The target, a MarR family transcriptional regulator from Actinomycetota, has the sequence: MSLNTENATSEDGPAGPRRGAPSRALNHTERAVWLGFLSTHLKLLRTLDAELVAAERIPMSSFEVLLTLAESAGGRVRMKDIAASLLISRSGLTRIVDDLERQGLVVREKCPTDARGFDAVLTEAGKKAYRRARKVHLTNLRGEFLDKLSDEQLAGLADIWRTLGFDDRSDAC

The starting design, a helical minibinder of 67 residues, has the sequence: MSEFSEALRVLNEDSLELLDNDPFYGSRNVQLILVGFDFVFGEPDAAPYRAEYERIKAEILEKIRSQ

Folding the sequences together gives this model.
Amino acid sequence: MSLNTENATSEDGPAGPRRGAPSRALNHTERAVWLGFLSTHLKLLRTLDAELVAAERIPMSSFEVLLTLAESAGGRVRMKDIAASLLISRSGLTRIVDDLERQGLVVREKCPTDARGFDAVLTEAGKKAYRRARKVHLTNLRGEFLDKLSDEQLAGLADIWRTLGFDDRSDAC
Amino acid sequence: MSEFSEALRVLNEDSLELLDNDPFYGSRNVQLILVGFDFVFGEPDAAPYRAEYERIKAEILEKIRSQ
């Protein structure tokens, strides 16, 4: 994908308003912001996953499954719904659930209303593993990201997300 | 080091490490992030870095495909 640096049109657009040649190449600031966002996100993903594995022997993919179950009624979710929620293939989810089942953290149960479907069900050991991993993950998220920012920087980022259309689910104002 | 060079380092080091350690989590997230990097490394200013980007991207995609 290439951007054309010659698009310097000032007006005219029947349906899409054009302000300052929207197809122009990224300037230095815009590029730094976007590359910084991408690179920081990738580094955090890798670092937080490695730290969770080191502390609890649970990869982030397995943690995501445990979290999904822990937040659901009865610790129980259809396999297809987990795969859709986490944006992973059903075969990929099967491998993750196989591993969790080998560890005694999850079991599969046949869905009583769908002969071809299975539910994943969190065990008592799975609940305990989830609670430990969640505490570790929160500590690591603070250490690697949140605590490195001043209160002003955190508020600024939250405001940026609001500007971009993200609704803070805890916002009561 | 330029922001292009730093981005290439992160792609070459952190993405491959994530894929090694957590293939499903890595595959999902790295593929999404690559769309953003494709856009940036397609910019004219990225021309000196584009060949290296394509080599790293090919290695990443091959690793994902082989898993």

The site follows a target helix bearing the nonpolar Leu35, Leu38, Leu42 and Leu45, bordered by Arg31, Lys43, Arg46 and Asp49. It extends to Ala25 and Leu26 at one end, and to the regions around Ser61 and Ser89 at the other. All structures and binding effects described here, however plausible, are computed predictions rather than measurements.

## Design 1

Asp14 changes to Ala, Glu17 to Gly, Asp22 to Asn and Asn29 to Lys. In the starting binder, the first two form salt bridges with target Arg46, Asp22 lies beside target Asp49, and Asn29 touches target Leu45.

Predicted affinity increases, making this the running best. Ala14 and the Gly17 backbone still meet target Arg46, while Lys29 makes little contact. In the loop after the first helix, Asn22 hydrogen bonds to target Asp49 and Ser61. Replacing repulsion between acids with a hydrogen bond probably helps, though no substitution is isolated.

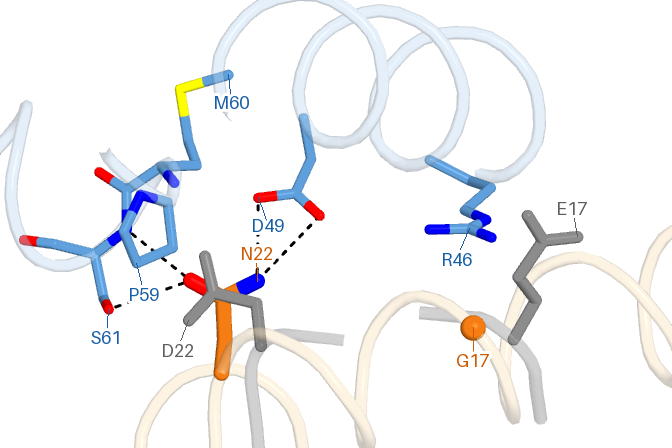
Asp22 to Asn and Glu17 to Gly near target Asp49, Ser61 and Arg46, with old side chains gray, new ones orange and target residues blue. Dashes in these pictures mark polar contacts in a single prediction; the text goes by what most predictions agree on, which may be fewer bonds.

## Design 2

The substitutions are Asn22 to Asp, Phe24 to Asp, Val40 to Leu and Asp45 to Glu. The outgoing residues contact target Asp49, Arg95, Trp34 and Arg31, respectively.

The design ranks lower. Asp24 gains a salt bridge to target Arg95, and Leu40 and Glu45 keep their predecessors' partners. Asp22 retains only a bond to target Ser61, so returning an acid to this spot is a likely cost.

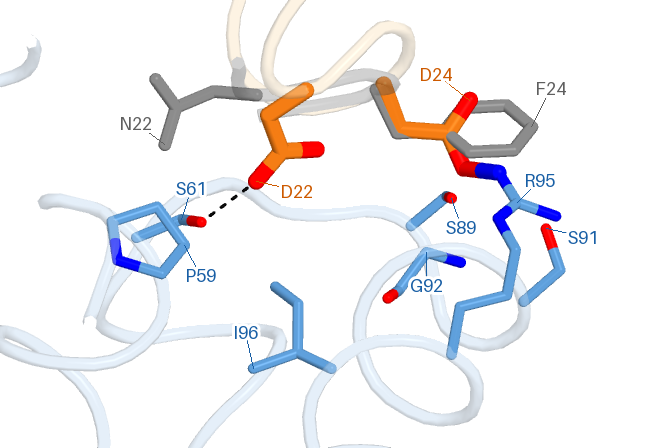
Asn22 to Asp and Phe24 to Asp, with target Ser61, Gly92 and Arg95.

## Design 3

Leu11 becomes Met, Leu18 becomes Gly and Lys29 returns to Asn. Leu18, on the first helix, rests against target Leu45 and Asp49; the other two only graze the target.

Predicted binding is far weaker, and the binder cannot be placed reliably. Glycine removes a packing side chain and tends to destabilize helices, making position 18 the main suspect.

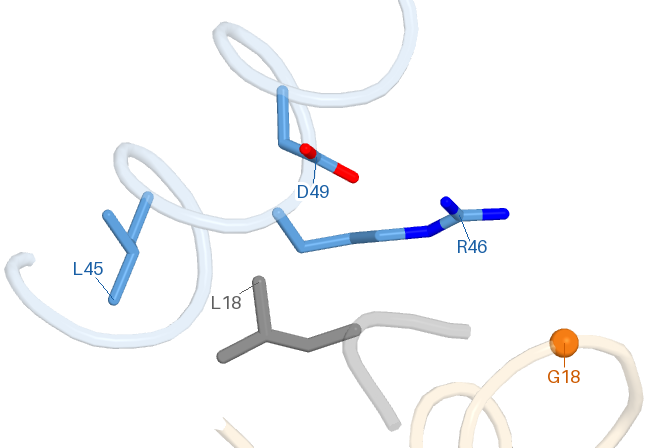
Leu18 to Gly beside target Leu45, Arg46 and Asp49.

## Design 4

Two loop residues change, Asn22 to Asp and Glu43 to Gln. Asn22 bonds to target Asp49, Met60 and Ser61, and Glu43 to the backbone of target Leu26.

The modelled interface deteriorates. Gln43 preserves the backbone bond, whereas Asp22 again holds only target Ser61. Together with Design 2, this suggests that the site prefers an amide, which can donate hydrogen bonds that a carboxylate cannot.

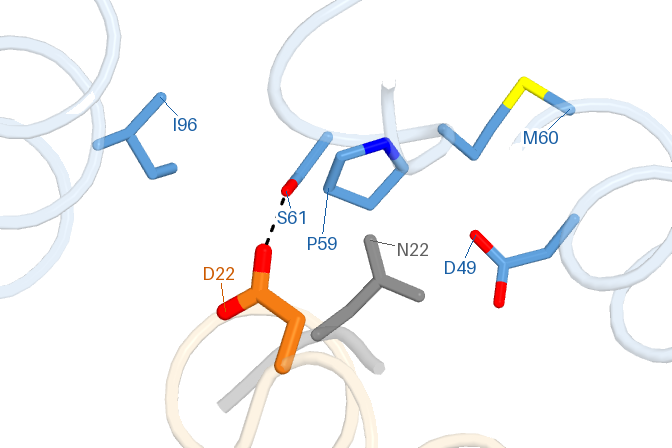
Asn22 to Asp among target Asp49, Pro59, Met60 and Ser61.

## Design 5

Val10 changes to Glu, Gly17 to Glu, Tyr25 to Ile and Asp45 to Glu. Val10 sits against target Ser39, Leu42 and Lys43, and Tyr25, on the second helix, against target Ser61, Glu64 and Ile88. Gly17 and Asp45 engage target Arg46 and Arg31, respectively.

The combination is expected to reduce affinity. Glu10 and Glu17 both pair with target Arg46, but Ile25 has no stable contact and Glu45 meets target Arg31 without a salt bridge. The added ion pairs apparently cannot repay the lost packing.

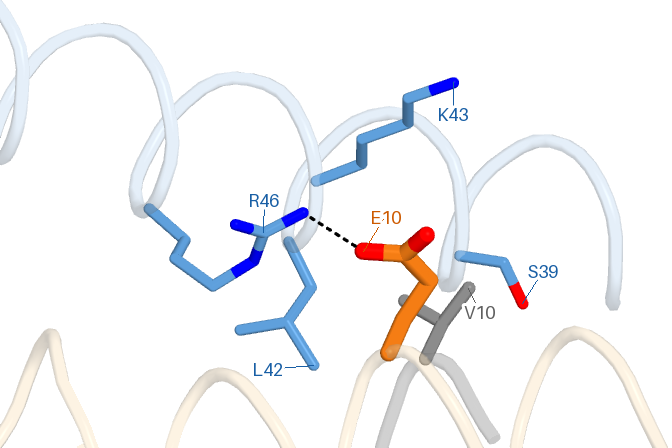
Val10 to Glu, with target Ser39, Leu42, Lys43 and Arg46.

## Design 6

Asn22 becomes Phe, Phe24 becomes Trp and Glu43 becomes Leu. Beforehand, Asn22 bridges target Asp49 and Ser61, Phe24 covers target Gly92 and Arg95, and Glu43 reaches target Ala25 and Leu26.

This design ranks far lower and yields no dependable complex. A phenyl ring at position 22 cannot reproduce the amide's hydrogen bonds and may crowd the site, although the other substitutions could contribute.

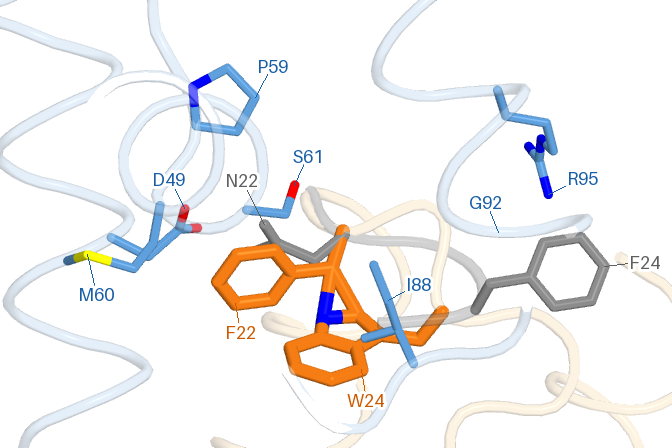
Asn22 to Phe and Phe24 to Trp near target Asp49, Ser61 and Arg95.

## Design 7

The substitutions are Gly17 to Ala, Phe39 to Leu and Glu43 to Ile. The Gly17 backbone bonds to target Arg46, while Phe39 and Glu43 both contact target Leu26.

Predicted affinity decreases. Ala17 touches target Arg46 without the hydrogen bond, and Leu39 and Ile43 make only glancing contacts. A looser hold on the target's Leu26 loop is a plausible cause.

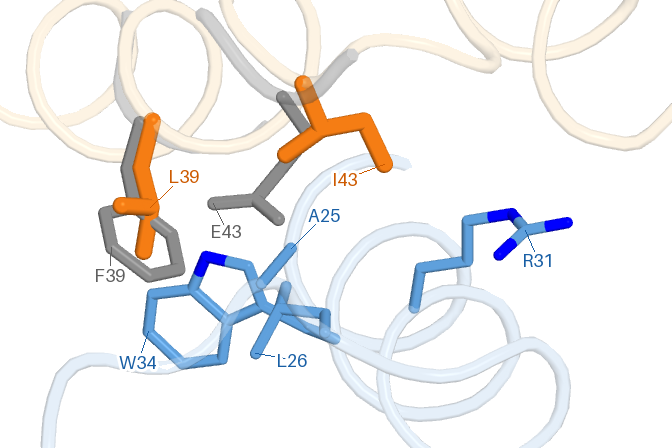
Glu43 to Ile and Phe39 to Leu, with target Ala25, Leu26, Arg31 and Trp34.

## Design 8

Met1 changes to Pro, Leu11 to Ile and Asp45 to Tyr. Met1 has no lasting target contact, Leu11 brushes target Leu42, and Asp45, on the third helix, forms a salt bridge with target Arg31.

The modelled interface improves, and all three substitutions carry forward. Tyr45 lies against target Arg31, while positions 1 and 11 gain no contacts. An aromatic ring can pair favorably with arginine's flat, charged group, though effects within the binder may also matter.

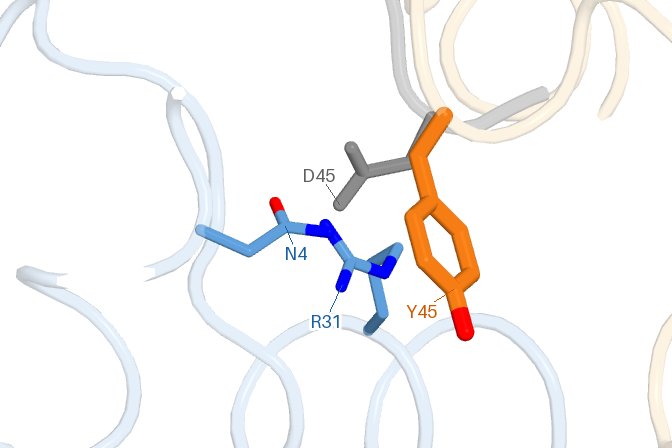
Asp45 to Tyr beside target Arg31.

## Design 9

Ile11 becomes Val, Asn21 becomes Leu and Tyr25 becomes Gln. Ile11 is marginal to the interface, Asn21 hydrogen bonds to target Asp49, and Tyr25 bonds to target Glu64 while nestling against target Met60, Ser61 and Ile88.

Predicted affinity decreases sharply, with no trustworthy binding geometry. Losing both the amide at 21 and the ring at 25 probably undermines this end of the interface.

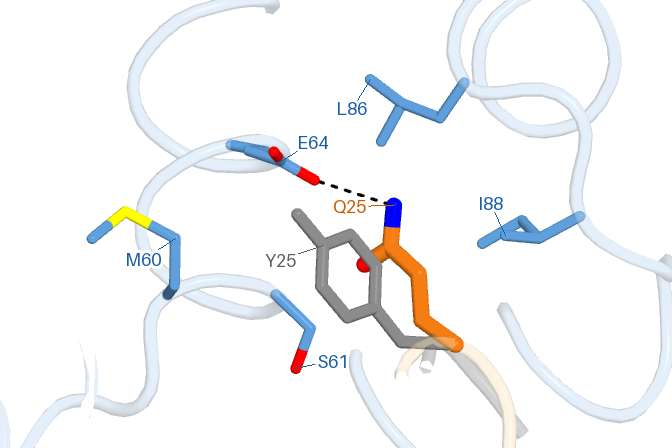
Tyr25 to Gln among target Met60, Ser61, Glu64 and Ile88.

## Design 10

On the second helix, Phe24 changes to Asp and Leu32 to Gln. Phe24 leans on target Gly92 and Arg95; Leu32 has no consistent target partner.

Predicted binding is stronger, and this becomes the running best. Asp24 stays against target Gly92 and hydrogen bonds to the backbone of target Ser89, which may suit a small polar group. The same substitution in Design 2 may have been outweighed by its companions, though Gln32 could share the credit here.

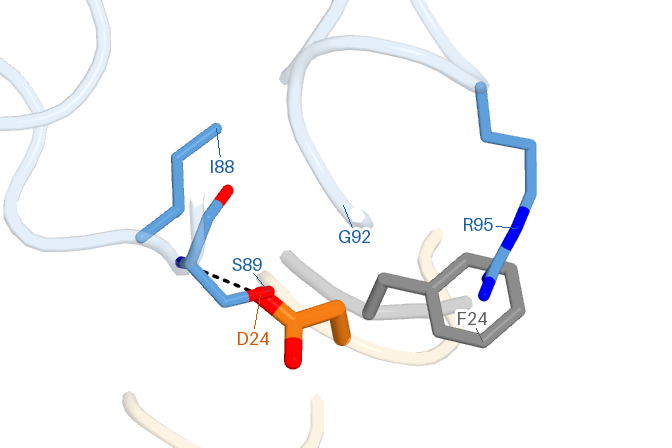
Phe24 to Asp, with target Ile88, Ser89, Gly92 and Arg95.

## Design 11

Leu18 becomes Phe, Ile33 becomes Lys, Phe37 becomes Trp and Val40 becomes Ala. All four outgoing residues touch the target's leucine strip, from Leu35 to Leu45.

The modelled interface deteriorates greatly. Phe18 keeps the same partners, Lys33 bonds to target His41, Trp37 shifts toward target Leu42, and Ala40 loses target Trp34. The contacts alone do not explain so large a drop; a charge amid leucines or ill-fitting rings might.

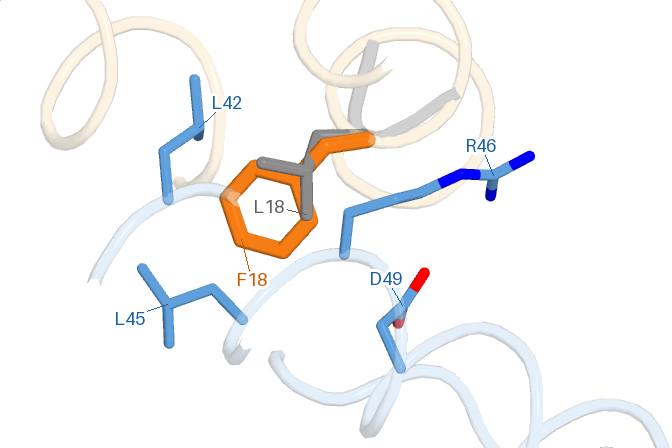
Leu18 to Phe near target Leu42, Leu45, Arg46 and Asp49.

## Design 12

Asn21 changes to Asp and Phe37 to Trp. Asn21 bonds to target Asp49, and Phe37 rests on target Leu35 and Leu38.

Predicted binding is much weaker, and no reliable arrangement emerges. Asp21 would face a like charge, a probable penalty. However, Trp37 also appears in Design 11, so its bulk remains suspect.

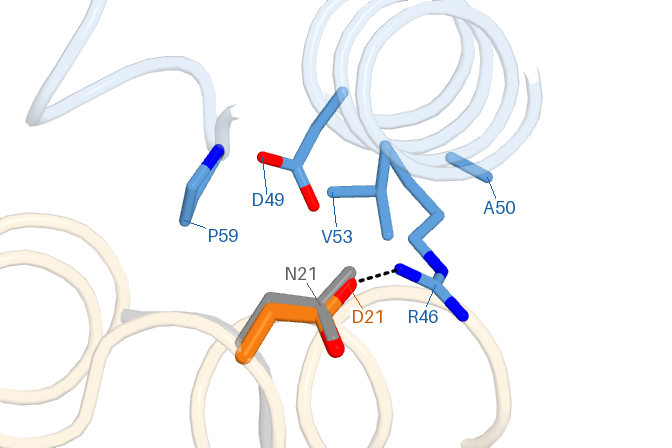
Asn21 to Asp beside target Arg46, Asp49 and Val53.

## Design 13

Leu16 becomes Phe and Ile33 becomes Ser. Leu16 makes no regular target contact, while Ile33, midway along the second helix, touches target Leu42.

The design ranks higher and takes over as the running best. Phe16 stays off the interface and Ser33 scarcely reaches target Leu42, but binder Phe4 and Ala7 gain contacts with target Arg31 and Leu35, respectively. The local contacts offer no explanation; the helices may settle differently.

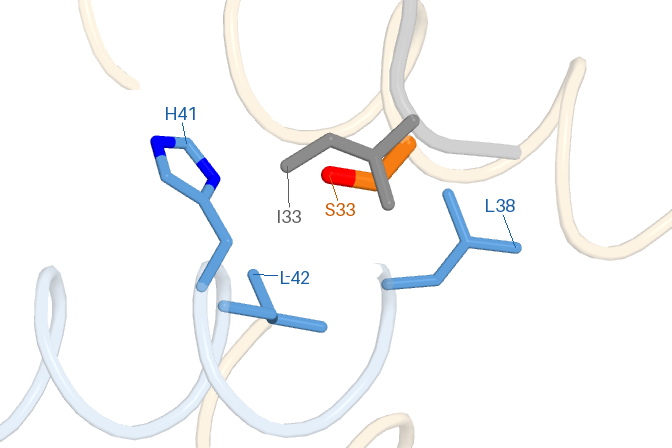
Ile33 to Ser, with target Leu38, His41 and Leu42.

## Design 14

The substitutions are Arg9 to Glu, Gly42 to Ala and Glu43 to Gln. Arg9 sits near the like charge of target Lys43, Gly42 lacks a target partner, and Glu43 skims target Ala25.

Together they are expected to enhance affinity, and all are retained. None of the new residues makes substantial contact, but binder Glu13 gains a salt bridge to target Arg46 as Gly17 loses its bond there. Relief of repulsion along this basic edge is a reasonable explanation.

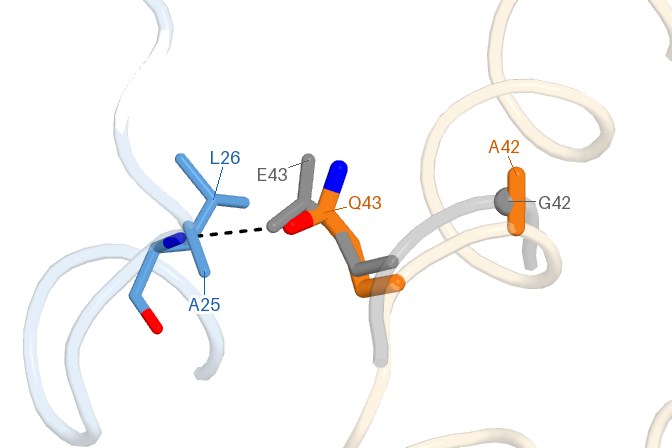
Glu43 to Gln and Gly42 to Ala near target Ala25 and Leu26.

## Design 15

Glu3 changes to Leu, Ile11 to Leu and Tyr45 to Glu. Target Arg31 forms a salt bridge with Glu3 and touches Tyr45, while Ile11 grazes target Leu42.

Predicted affinity decreases. Leu3 contacts only target Ala32, and Leu11 remains peripheral. Glu45 pairs with target Arg31 but also approaches target Asp12. That repulsion, with the loss of the ring and the Glu3 bridge, may outweigh the new pairing.

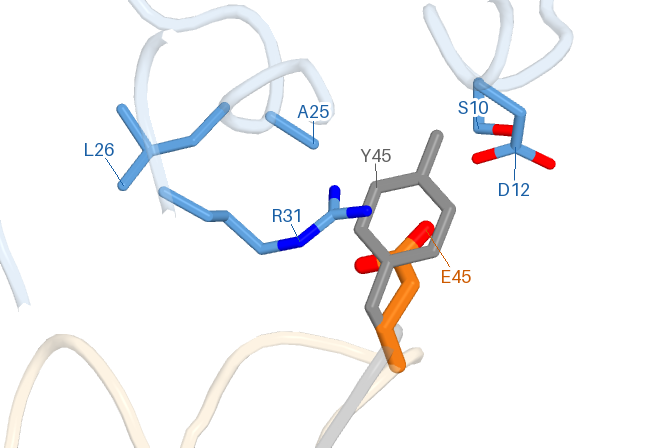
Tyr45 to Glu, with target Asp12 and Arg31.

## Design 16

Asp24 returns to Phe and Lys29 becomes Ser. Asp24 hydrogen bonds to target Ser89, and Lys29 now lies against target Leu45.

The design ranks far lower. Phe24 regains target Arg95 but lacks the hydrogen bond, and Ser29 hardly reaches target Leu45. Both losses may count, especially as earlier running bests tolerate Phe24 alongside Lys29.

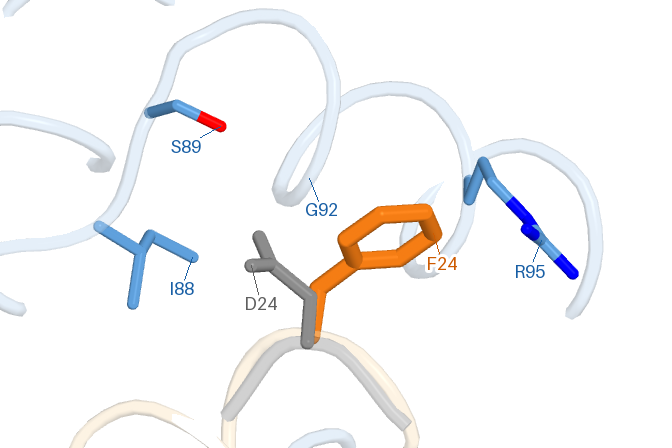
Asp24 to Phe near target Ile88, Ser89, Gly92 and Arg95.

## What the target wants

The best overall is Design 14, which accumulates the substitutions of Designs 1, 8, 10, 13 and 14 and ranks far higher than the start: PSEFSEALEVINEASFGLLDNNPDYGSRKVQQSLVGFDFVFAQPYAAPYRAEYERIKAEILEKIRSQ

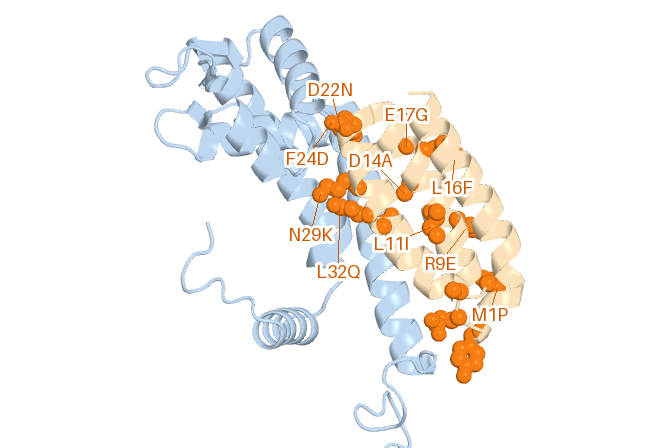
The final complex, with the target pale blue, the binder pale orange and side chains that differ from the start as orange spheres.

The predictions favor nonpolar side chains along the target's leucine strip, supplied by binder Phe4, Ala7, Val10, Ala14, Leu18 and Phe37, with the long chain of Lys29 alongside. Beyond it, they favor neutral amides at binder positions 21 and 22 facing target Asp49, a small hydrogen bond acceptor at 24 near target Ser89, and a tyrosine at 25 that combines packing with a bond to target Glu64. On the basic border, binder Glu3 and Tyr45 engage target Arg31, and binder Glu13 pairs with target Arg46.

Because the substitutions come in groups, these preferences remain inferences. The predictions argue against acids facing target Asp49, a positive charge beside target Lys43, stripping the side chain from position 18, replacing Tyr25 and enlarging Phe37. Extra salt bridges appear to be poor compensation for lost packing or well-placed hydrogen bonds.